Side-chain changes in a minibinder against the nitrite reductase small subunit

The target was the nitrite reductase (NADH) small subunit from Actinomycetes.

Target sequence: MHTAEIQLAHQGAWHTVCRYGDLLPGRGVAVLLDGEQIALFRDRAGGLYAVQNYDPFSDAYVLSRGITGSRGEVPVVFSPMYKQAFDLRTGSCLDEETAPDGTPARLLVWPVRVAPPAAR

Starting binder: QKKYKLNIDPEDEEENDLYFDGMADLYGDSFKPAYKAYEKYKKTKSEKDLKKLEKAWAKFAKEIFGPPKKLKPEEVSKKGKPIDIVLNQ

The two are predicted to dock like this:
């Protein structure tokens, strides 16, 4: 498992971004892929998620440094700046419907997987 | 432009503990003043202690993340904000 490759789907292709052992449970890393800044998380239950690193409430690229947790069954990351909770599966903010700029408070999200075994 | 404050609900003690304990674990001594202010606010739930917590929190955030500012994605690595993994440039 530690050497398993973690892949992120971006613009129609899977990209190997790191090994599973590169991710600490409950922590995120900041990934720069083709000009996109992505926060990649491994939660304490072993789930893998990728959301935009940009936090619209603080206008800063900080979500990879946030605290993972849950609200009920919903895996979330709490922004390190003002503690808004974002659903890691959908990107939706659970605390506010609208970002300060008037747009919906929702992060971009990308699929993440452990690379499948080699196909025949 | 709306200015946001620390999003804390005194009714959510378990969630608040998770968040503040997590921040203390990640940032250690840098977070101690904010953590102590949180412990005080948790006991008193007073507006005075909330404002002290918000102030200690803002000082921590400024020291660790810098002031909030608008950056385009391509500018973060050039501005010294840490990027852990760089792919395809």
């Amino acid at each position: 498992m530690h050497t398993a490759e973690i892949q992120l789907a971006h613009q129609g292709a899977w990209h190997t971004v790191c090994r599973y052992g590169d991710l600490l449970p409950g922590r995120g890393v900041a990934v720069l892929l083709d000009g996109e800044q992505i926060a990649l998380f491994r939660d304490r239950a072993g789930g893998l998620y990728a959301v935009q690193n940009y936090d619209p409430f603080s206008d800063a690229y900080v979500l990879s440094r946030g605290i993972t947790g849950s609200r009920g069954e919903v895996p979330v990351v709490f922004s390190p700046m003002y503690k808004q909770a974002f659903d890691l599966r959908t990107g939706s903010c659970l605390d506010e419907e609208t970002a300060p700029d008037g747009t919906p408070a929702r992060l971009l999200v990308w699929p993440v997987r452990v690379a499948p075994p080699a196909a025949r | 432009q709306k200015k946001y404050k620390l999003n804390i609900d005194p009714e959510d003690e378990e969630e608040n503990d998770l968040y503040f304990d997590g921040m203390a674990d990640l940032y250690g001594d840098s977070f101690k003043p904010a953590y102590k202010a949180y412990e005080k606010y948790k006991k008193t739930k007073s507006e005075k202690d909330l404002k002290k917590l918000e102030k200690a929190w803002a000082k921590f955030a400024k020291e660790i993340f810098g002031p909030p500012k608008k950056l385009k994605p391509e500018e973060v690595s050039k501005k010294g904000k840490p990027i852990d993994i760089v792919l395809n440039q």

Nothing here was measured: every structure and every effect on binding is a computed prediction.

In the variant p.Asn7Tyr/p.Leu71Lys, predicted binding was greatly diminished. The binder's loop residue Asn7 had hydrogen-bonded to target Asp95 and the backbone of target Tyr82 and Lys83, while binder Leu71, in another loop, only grazed target Tyr61. The variant could not be placed reliably on the target. Losing the small polar asparagine seemed the likelier cause, but the changes were not separated.

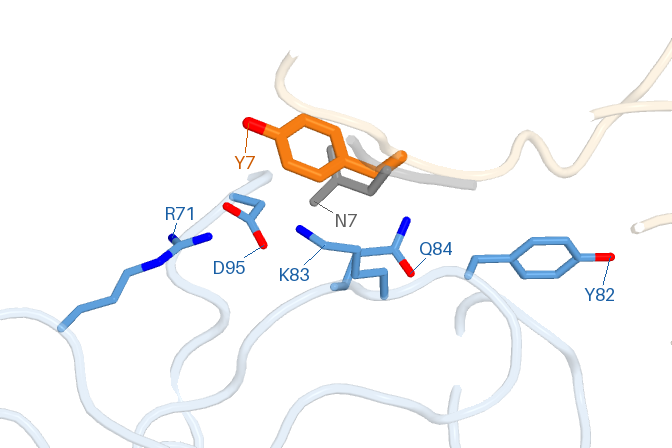
The change p.Asn7Tyr, with the old side chain gray, the new one orange, and target residues including Tyr82, Lys83 and Asp95 blue. These views use one predicted model apiece and draw its polar contacts as dashes; a bond that most other predictions lack is treated as absent in the text.

The change p.Tyr19Met made the starting design bind far worse in the prediction. From the binder's first helix, Tyr19 had rested against target Ile67, Phe78 and Lys83 and hydrogen-bonded to the backbone of target Ser79 and Pro80. No dependable pose emerged with methionine, suggesting that a flexible chain could not stand in for the broad ring.

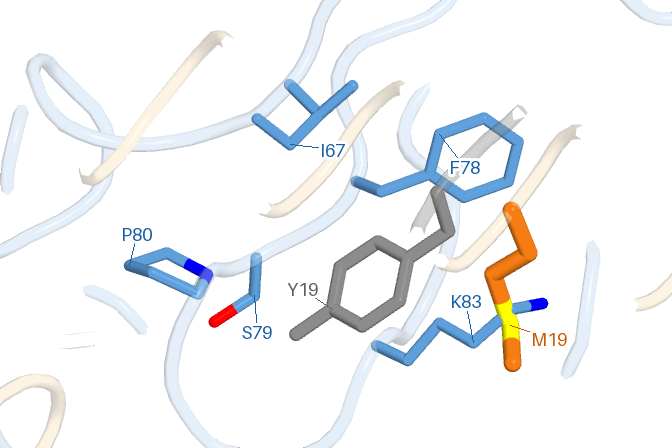
The p.Tyr19Met variant laid onto the earlier design's pose, with target Ile67, Phe78, Ser79, Pro80 and Lys83.

With p.Ile85Gln, computed affinity was roughly maintained, and the start remained the running best. Ile85, in the binder's strand, had contacted target Val17, Cys18 and Val31 and paired with the backbone of target Ala30 and Leu32. Glutamine lay against target Val29 instead, and neighboring binder residues also lost contacts. The contacts did not explain why this cost so little.

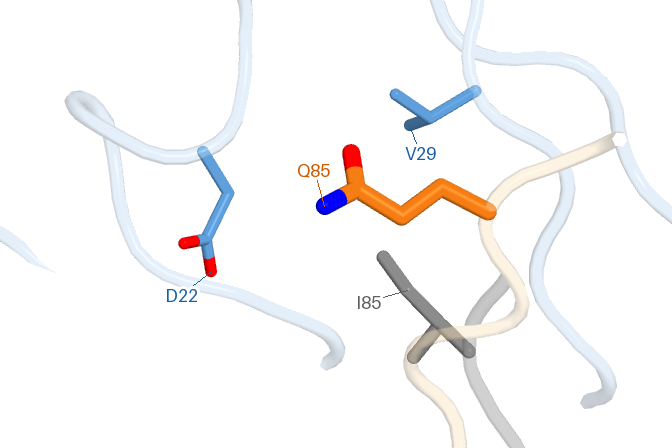
The change p.Ile85Gln near target Asp22 and Val29, with the old binder laid onto the new pose.

For p.Pro68Tyr/p.Lys70Gly/p.Val76Leu, the predicted consequence for complex formation was a large gain, and this became the running best. The old residues had hardly reached the target. Now Tyr68 in the binder's third helix leaned on target Val62, loop residue Gly70 made a backbone hydrogen bond with target Asp59, and Leu76 in the fourth helix met target Tyr61. The larger side chains probably covered more nonpolar surface, though no single change could be credited.

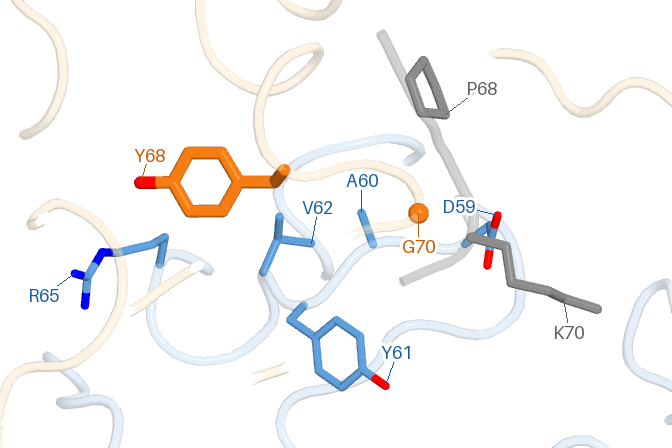
The changes p.Pro68Tyr/p.Lys70Gly near target Asp59, Tyr61 and Val62, with the old binder laid onto the new pose.

When p.Leu6Tyr was built into that design, the target was predicted to find it a far looser partner. The binder's loop residue Leu6 had only brushed target Tyr82 and Lys83, and tyrosine found no lasting contact. Next door, binder Asn7 lost its hydrogen bonds to the backbone of those residues and bonded to that of target Met81, so the bulky ring may have displaced the loop.

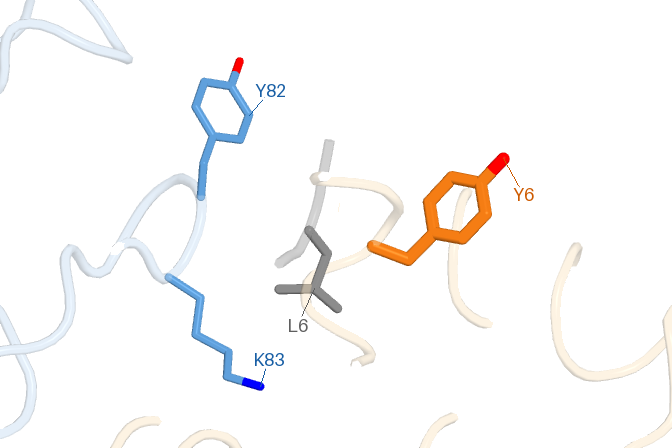
The change p.Leu6Tyr beside target Tyr82 and Lys83.

In the variant p.Lys69Leu/p.Pro82Glu/p.Leu87Val, modelled binding was diminished. In the binder's loops, Leu69 settled against target Ala60, but Gly70 lost its bond to target Asp59, and Glu82 lacked the backbone hydrogen bond that Pro82 had made to target Arg65. In the strand, Val87 kept leucine's contacts with target Val17, Leu32 and Leu33, which made the loop changes the more plausible cause.

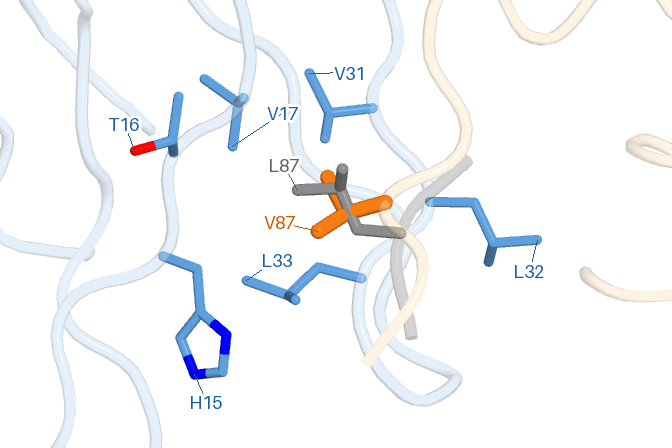
The change p.Leu87Val with target Val17, Leu32 and Leu33.

Applied to the running best, p.Tyr19Met again made the binder far worse in predicted binding. This time there was a pose to inspect: methionine reached target Lys83 but gave up target Ile67 and Phe78, along with the tyrosine's hydrogen bonds. The gains elsewhere apparently could not make up for the missing ring.

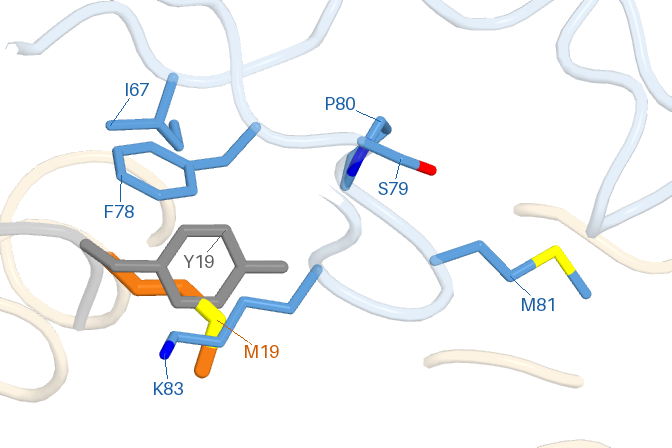
The change p.Tyr19Met among target Ile67, Phe78, Pro80 and Lys83.

With p.Asp84Pro, computed affinity worsened. Asp84, just before the binder's strand, had touched target Val29, hydrogen-bonded to the backbone of target Ala30 and formed a salt bridge with target Arg65. Proline, which has neither a charge nor a backbone NH, kept only glancing contact. Binder Ile83 also came away from target Leu32 and Gln37, suggesting that the aspartate held this segment in place.

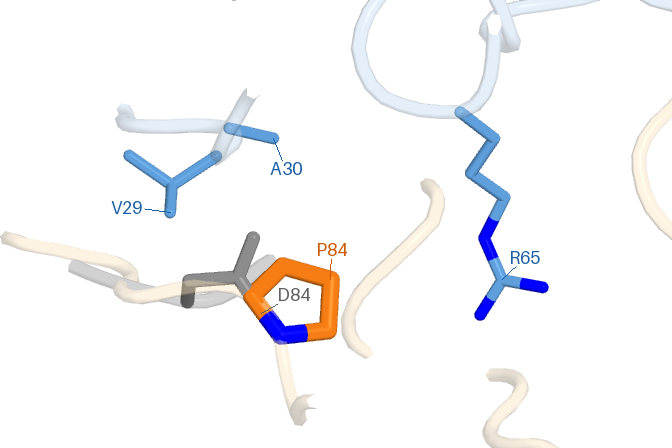
The change p.Asp84Pro with target Val29, Ala30 and Arg65.

For p.Glu15His, the expected effect on complex formation was a large loss. Glu15, in the binder's first helix, had lain against target Phe78 and formed salt bridges with target Arg71 and Lys83. Histidine still touched these residues and made hydrogen bonds, but it is mostly uncharged, and the salt bridges were gone. Charge seemed to matter more here than contact alone.

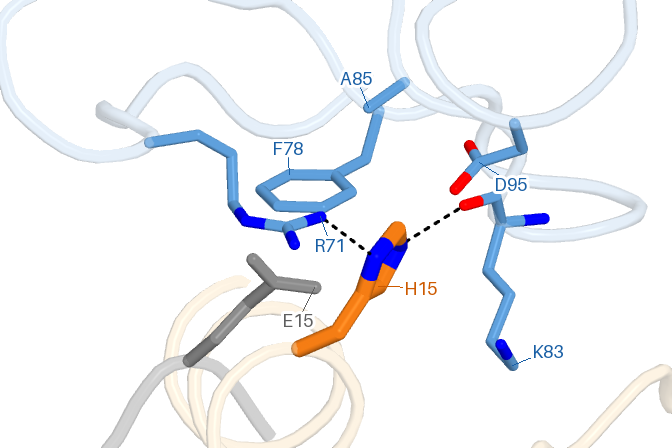
The change p.Glu15His with target Arg71, Phe78 and Lys83.

Once p.Gly70Lys/p.Leu87Val was introduced, the binder was predicted to be a tighter partner, and it became the running best. Restoring binder Lys70 gave up the backbone bond to target Asp59, while Val87 held the same target residues as leucine had. Valine generally favors strands and lysine makes a loop less floppy than glycine, but the contacts showed no reason for the gain, and neither change was tested alone.

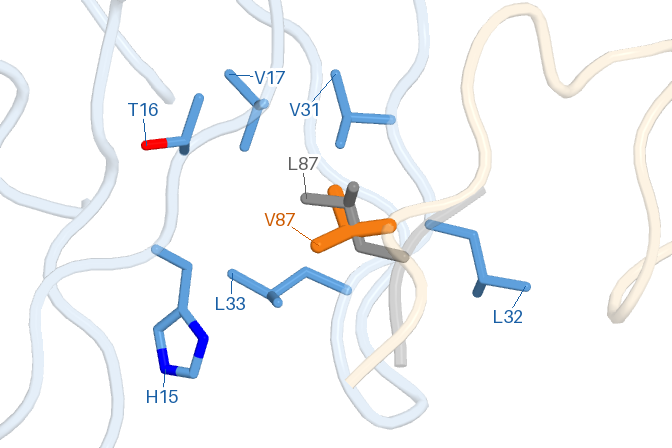
The change p.Leu87Val beside target Val17, Val31, Leu32 and Leu33.

In the variant p.Asn7Trp/p.Ile83His/p.Val86Tyr, predicted binding fell sharply, and no trustworthy complex was obtained. Binder Ile83 had sat against target Leu32 and Gln37, and binder Val86 against the same leucine. A large aromatic had again replaced the hydrogen-bonding Asn7 of the binder, although any of these changes could have contributed.

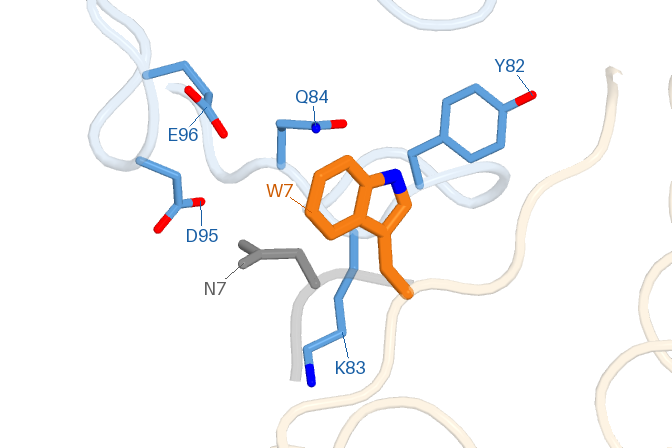
The change p.Asn7Trp with target Tyr82, Lys83 and Asp95.

The pair p.Tyr4Ser/p.Glu15Arg made the design bind far worse in the model. The binder's loop residue Tyr4 had covered target Phe57, Tyr82 and Pro100, whereas serine scarcely reached Tyr82. Binder Arg15 found a salt bridge with target Asp95 but put positive charge beside target Arg71 and Lys83. Lost packing and repulsion were both plausible costs.

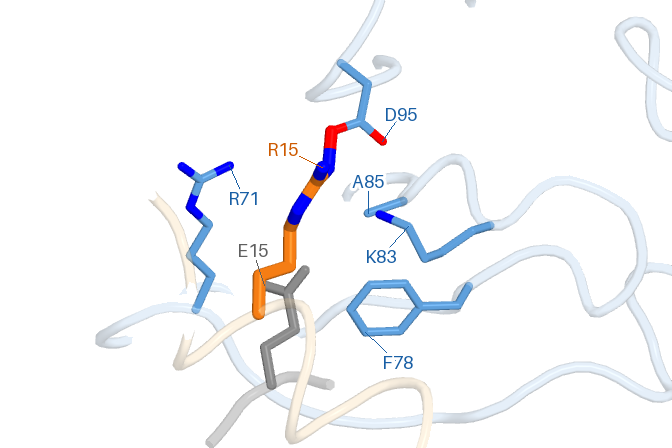
The change p.Glu15Arg with target Arg71, Phe78, Lys83 and Asp95.

With p.Glu15Gln, computed affinity worsened greatly. Glutamine kept the contact with target Phe78 and hydrogen-bonded to the backbone of target Ser70, but could not form the salt bridges to target Arg71 and Lys83. Because it is nearly the same size as glutamate, this was good evidence that the position needed a negative charge.

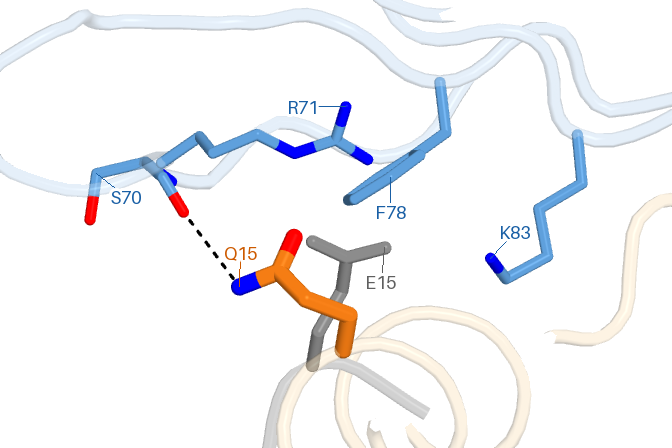
The change p.Glu15Gln with target Ser70, Arg71, Phe78 and Lys83.

For p.Lys2Ile/p.Glu15Leu/p.Asp84Ala, the predicted result was a large loss in complex formation. Ile2, in the binder's opening loop, gained contact with target Ser58 and Asp59. However, binder Leu15 had no stable partner, and binder Ala84 merely rested on target Ala30. Removing both acidic side chains and their salt bridges probably outweighed the added packing.

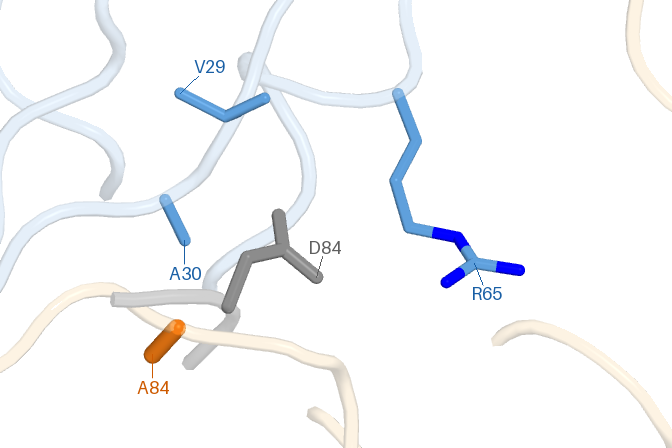
The change p.Asp84Ala with target Val29, Ala30 and Arg65.

When p.Tyr19Phe was built in, the binder was predicted to be an essentially unchanged partner, and the running best kept tyrosine. Phenylalanine lost the hydrogen bonds to the target backbone but fitted against target Ile67, Phe78, Pro80 and Lys83. Set beside the methionine results, this suggested that the ring did the work and the hydroxyl was dispensable.

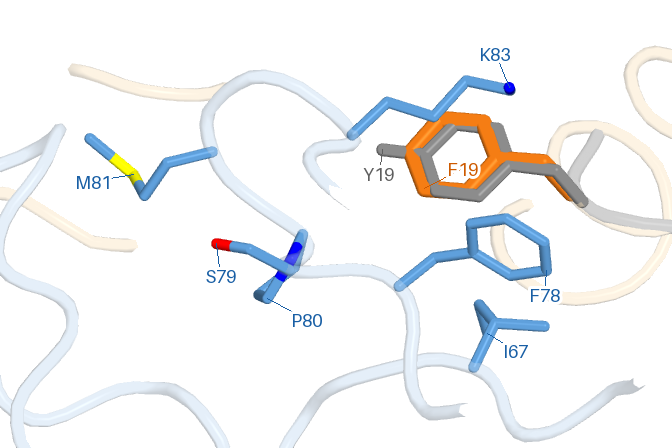
The change p.Tyr19Phe among target Ile67, Phe78, Pro80 and Lys83.

In the variant p.Leu26Arg/p.Pro82Val, modelled binding was about preserved, and neither change was kept. Leu26, in the binder's first helix, had contacted target Arg27 and Ile67. Arginine hydrogen-bonded to the backbone of target Ser64, Arg65 and Gly66, but sat near the like charges of target Arg27 and Arg65. Binder Val82 lost proline's contact with target Tyr61 and its bond to target Arg65. Gains and losses may have cancelled.

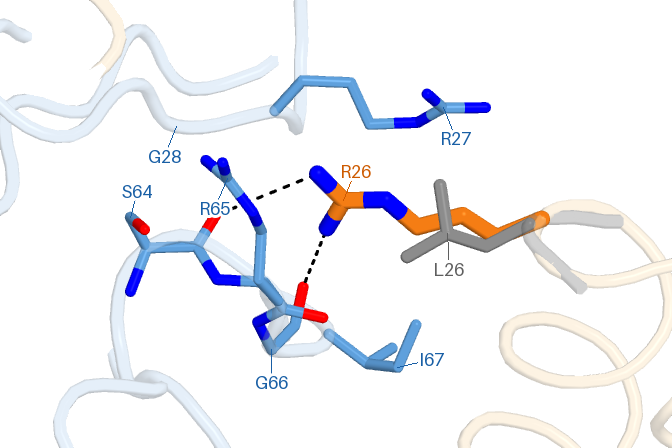
The change p.Leu26Arg with target Arg27, Ser64, Arg65, Gly66 and Ile67.

The change p.Asp84Ile made predicted binding far worse. Isoleucine only skimmed target Ala30, without the aspartate's hydrogen bonds or its salt bridge to target Arg65, and binder Pro82 and Ile83 lost contacts too. Unlike proline, isoleucine has a backbone NH, so the missing carboxylate was the likelier common cause.

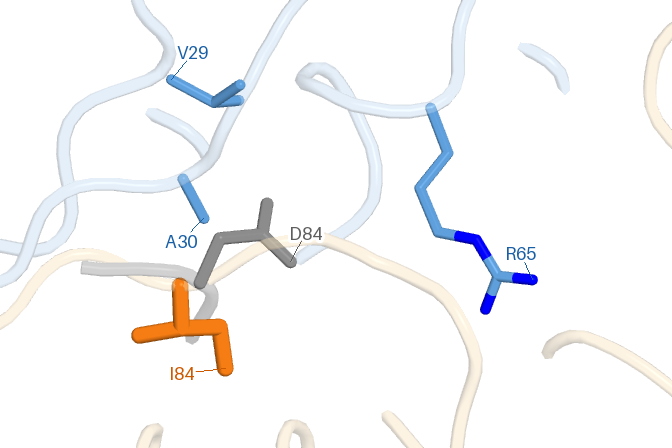
The change p.Asp84Ile with target Val29, Ala30 and Arg65.

With p.Trp57His, computed affinity improved, giving a new running best. Trp57, in the binder's third helix, had touched target Pro80, Met81 and Tyr82, of which histidine kept only Met81. Binder Asn7 gained a backbone hydrogen bond to target Lys83 and binder Leu76 met target Gln37, while binder Tyr19 lost its hydrogen bonds. The smaller ring may have let the binder settle differently, but the contacts gave no clear explanation.

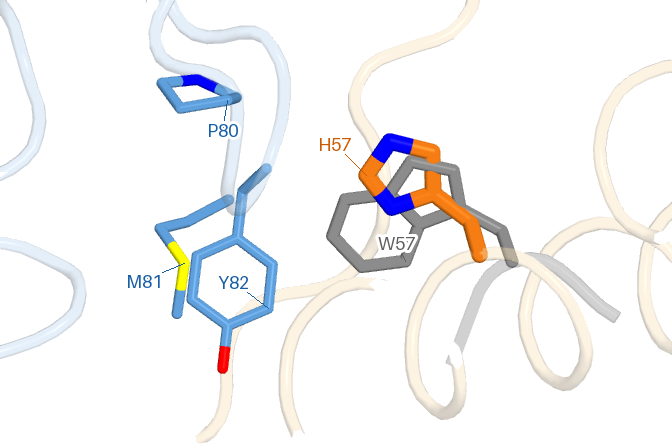
The change p.Trp57His with target Pro80, Met81 and Tyr82.

For p.Lys70Gly/p.Ile83Val, the prediction showed no real difference in complex formation, so the running best stood. Binder Gly70 exchanged lysine's packing against target Asp59 for a backbone hydrogen bond, and binder Val83 kept isoleucine's contacts with target Leu32 and Gln37. Both looked like even trades, though they were tested together.

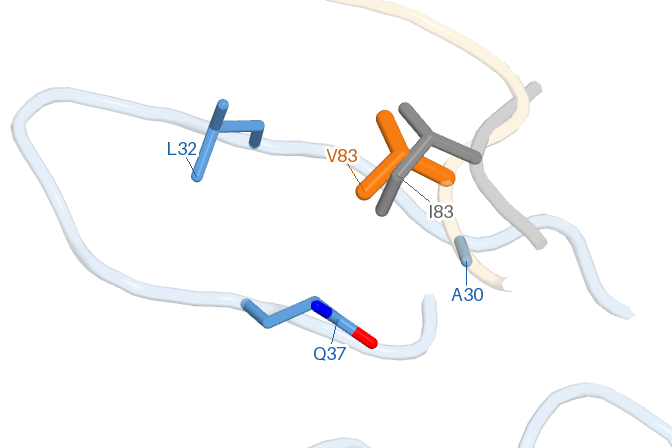
The change p.Ile83Val with target Ala30, Leu32 and Gln37.

The overall best carried p.Trp57His/p.Pro68Tyr/p.Val76Leu/p.Leu87Val, with position 70 back at lysine. It had a confidently modelled interface and was predicted to bind far better than the start.

Final binder: QKKYKLNIDPEDEEENDLYFDGMADLYGDSFKPAYKAYEKYKKTKSEKDLKKLEKAHAKFAKEIFGPYKKLKPEELSKKGKPIDIVVNQ

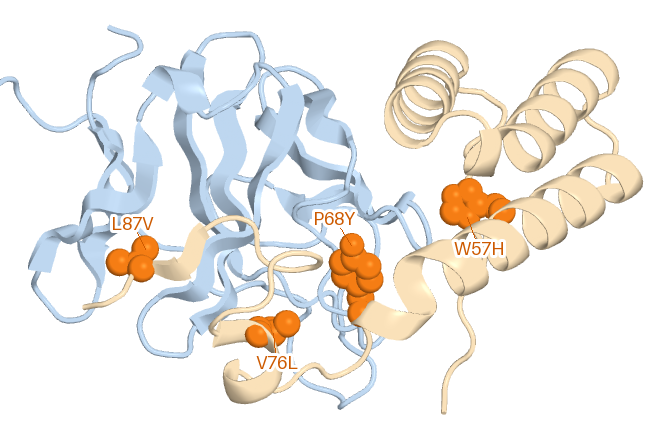
The whole final complex, with the target pale blue, the binder pale orange and the side chains that differ from the start as orange spheres.

For this target, the predictions favored acidic binder residues facing its basic ones: Glu15 against target Arg71 and Lys83, and Asp84 against target Arg65. They also favored an aromatic ring, tyrosine or phenylalanine, at binder position 19, over target Ile67 and Phe78. The binder's aromatic Tyr4 and small polar Asn7 looked worth keeping near target Tyr82, although they were only replaced alongside other changes.

Around those anchors, the predictions preferred histidine to tryptophan at binder position 57. Binder Tyr68, Leu76 and Val87 supplied nonpolar packing, each having arrived in a favorable combination. The best design paired its strand with the backbone of target Ala30 and Leu32, though binder position 85 tolerated glutamine. The things to avoid were a neutral or positive residue at binder position 15, losing the carboxylate at 84 or the ring at 19, and bulky aromatics at 6 and probably 7.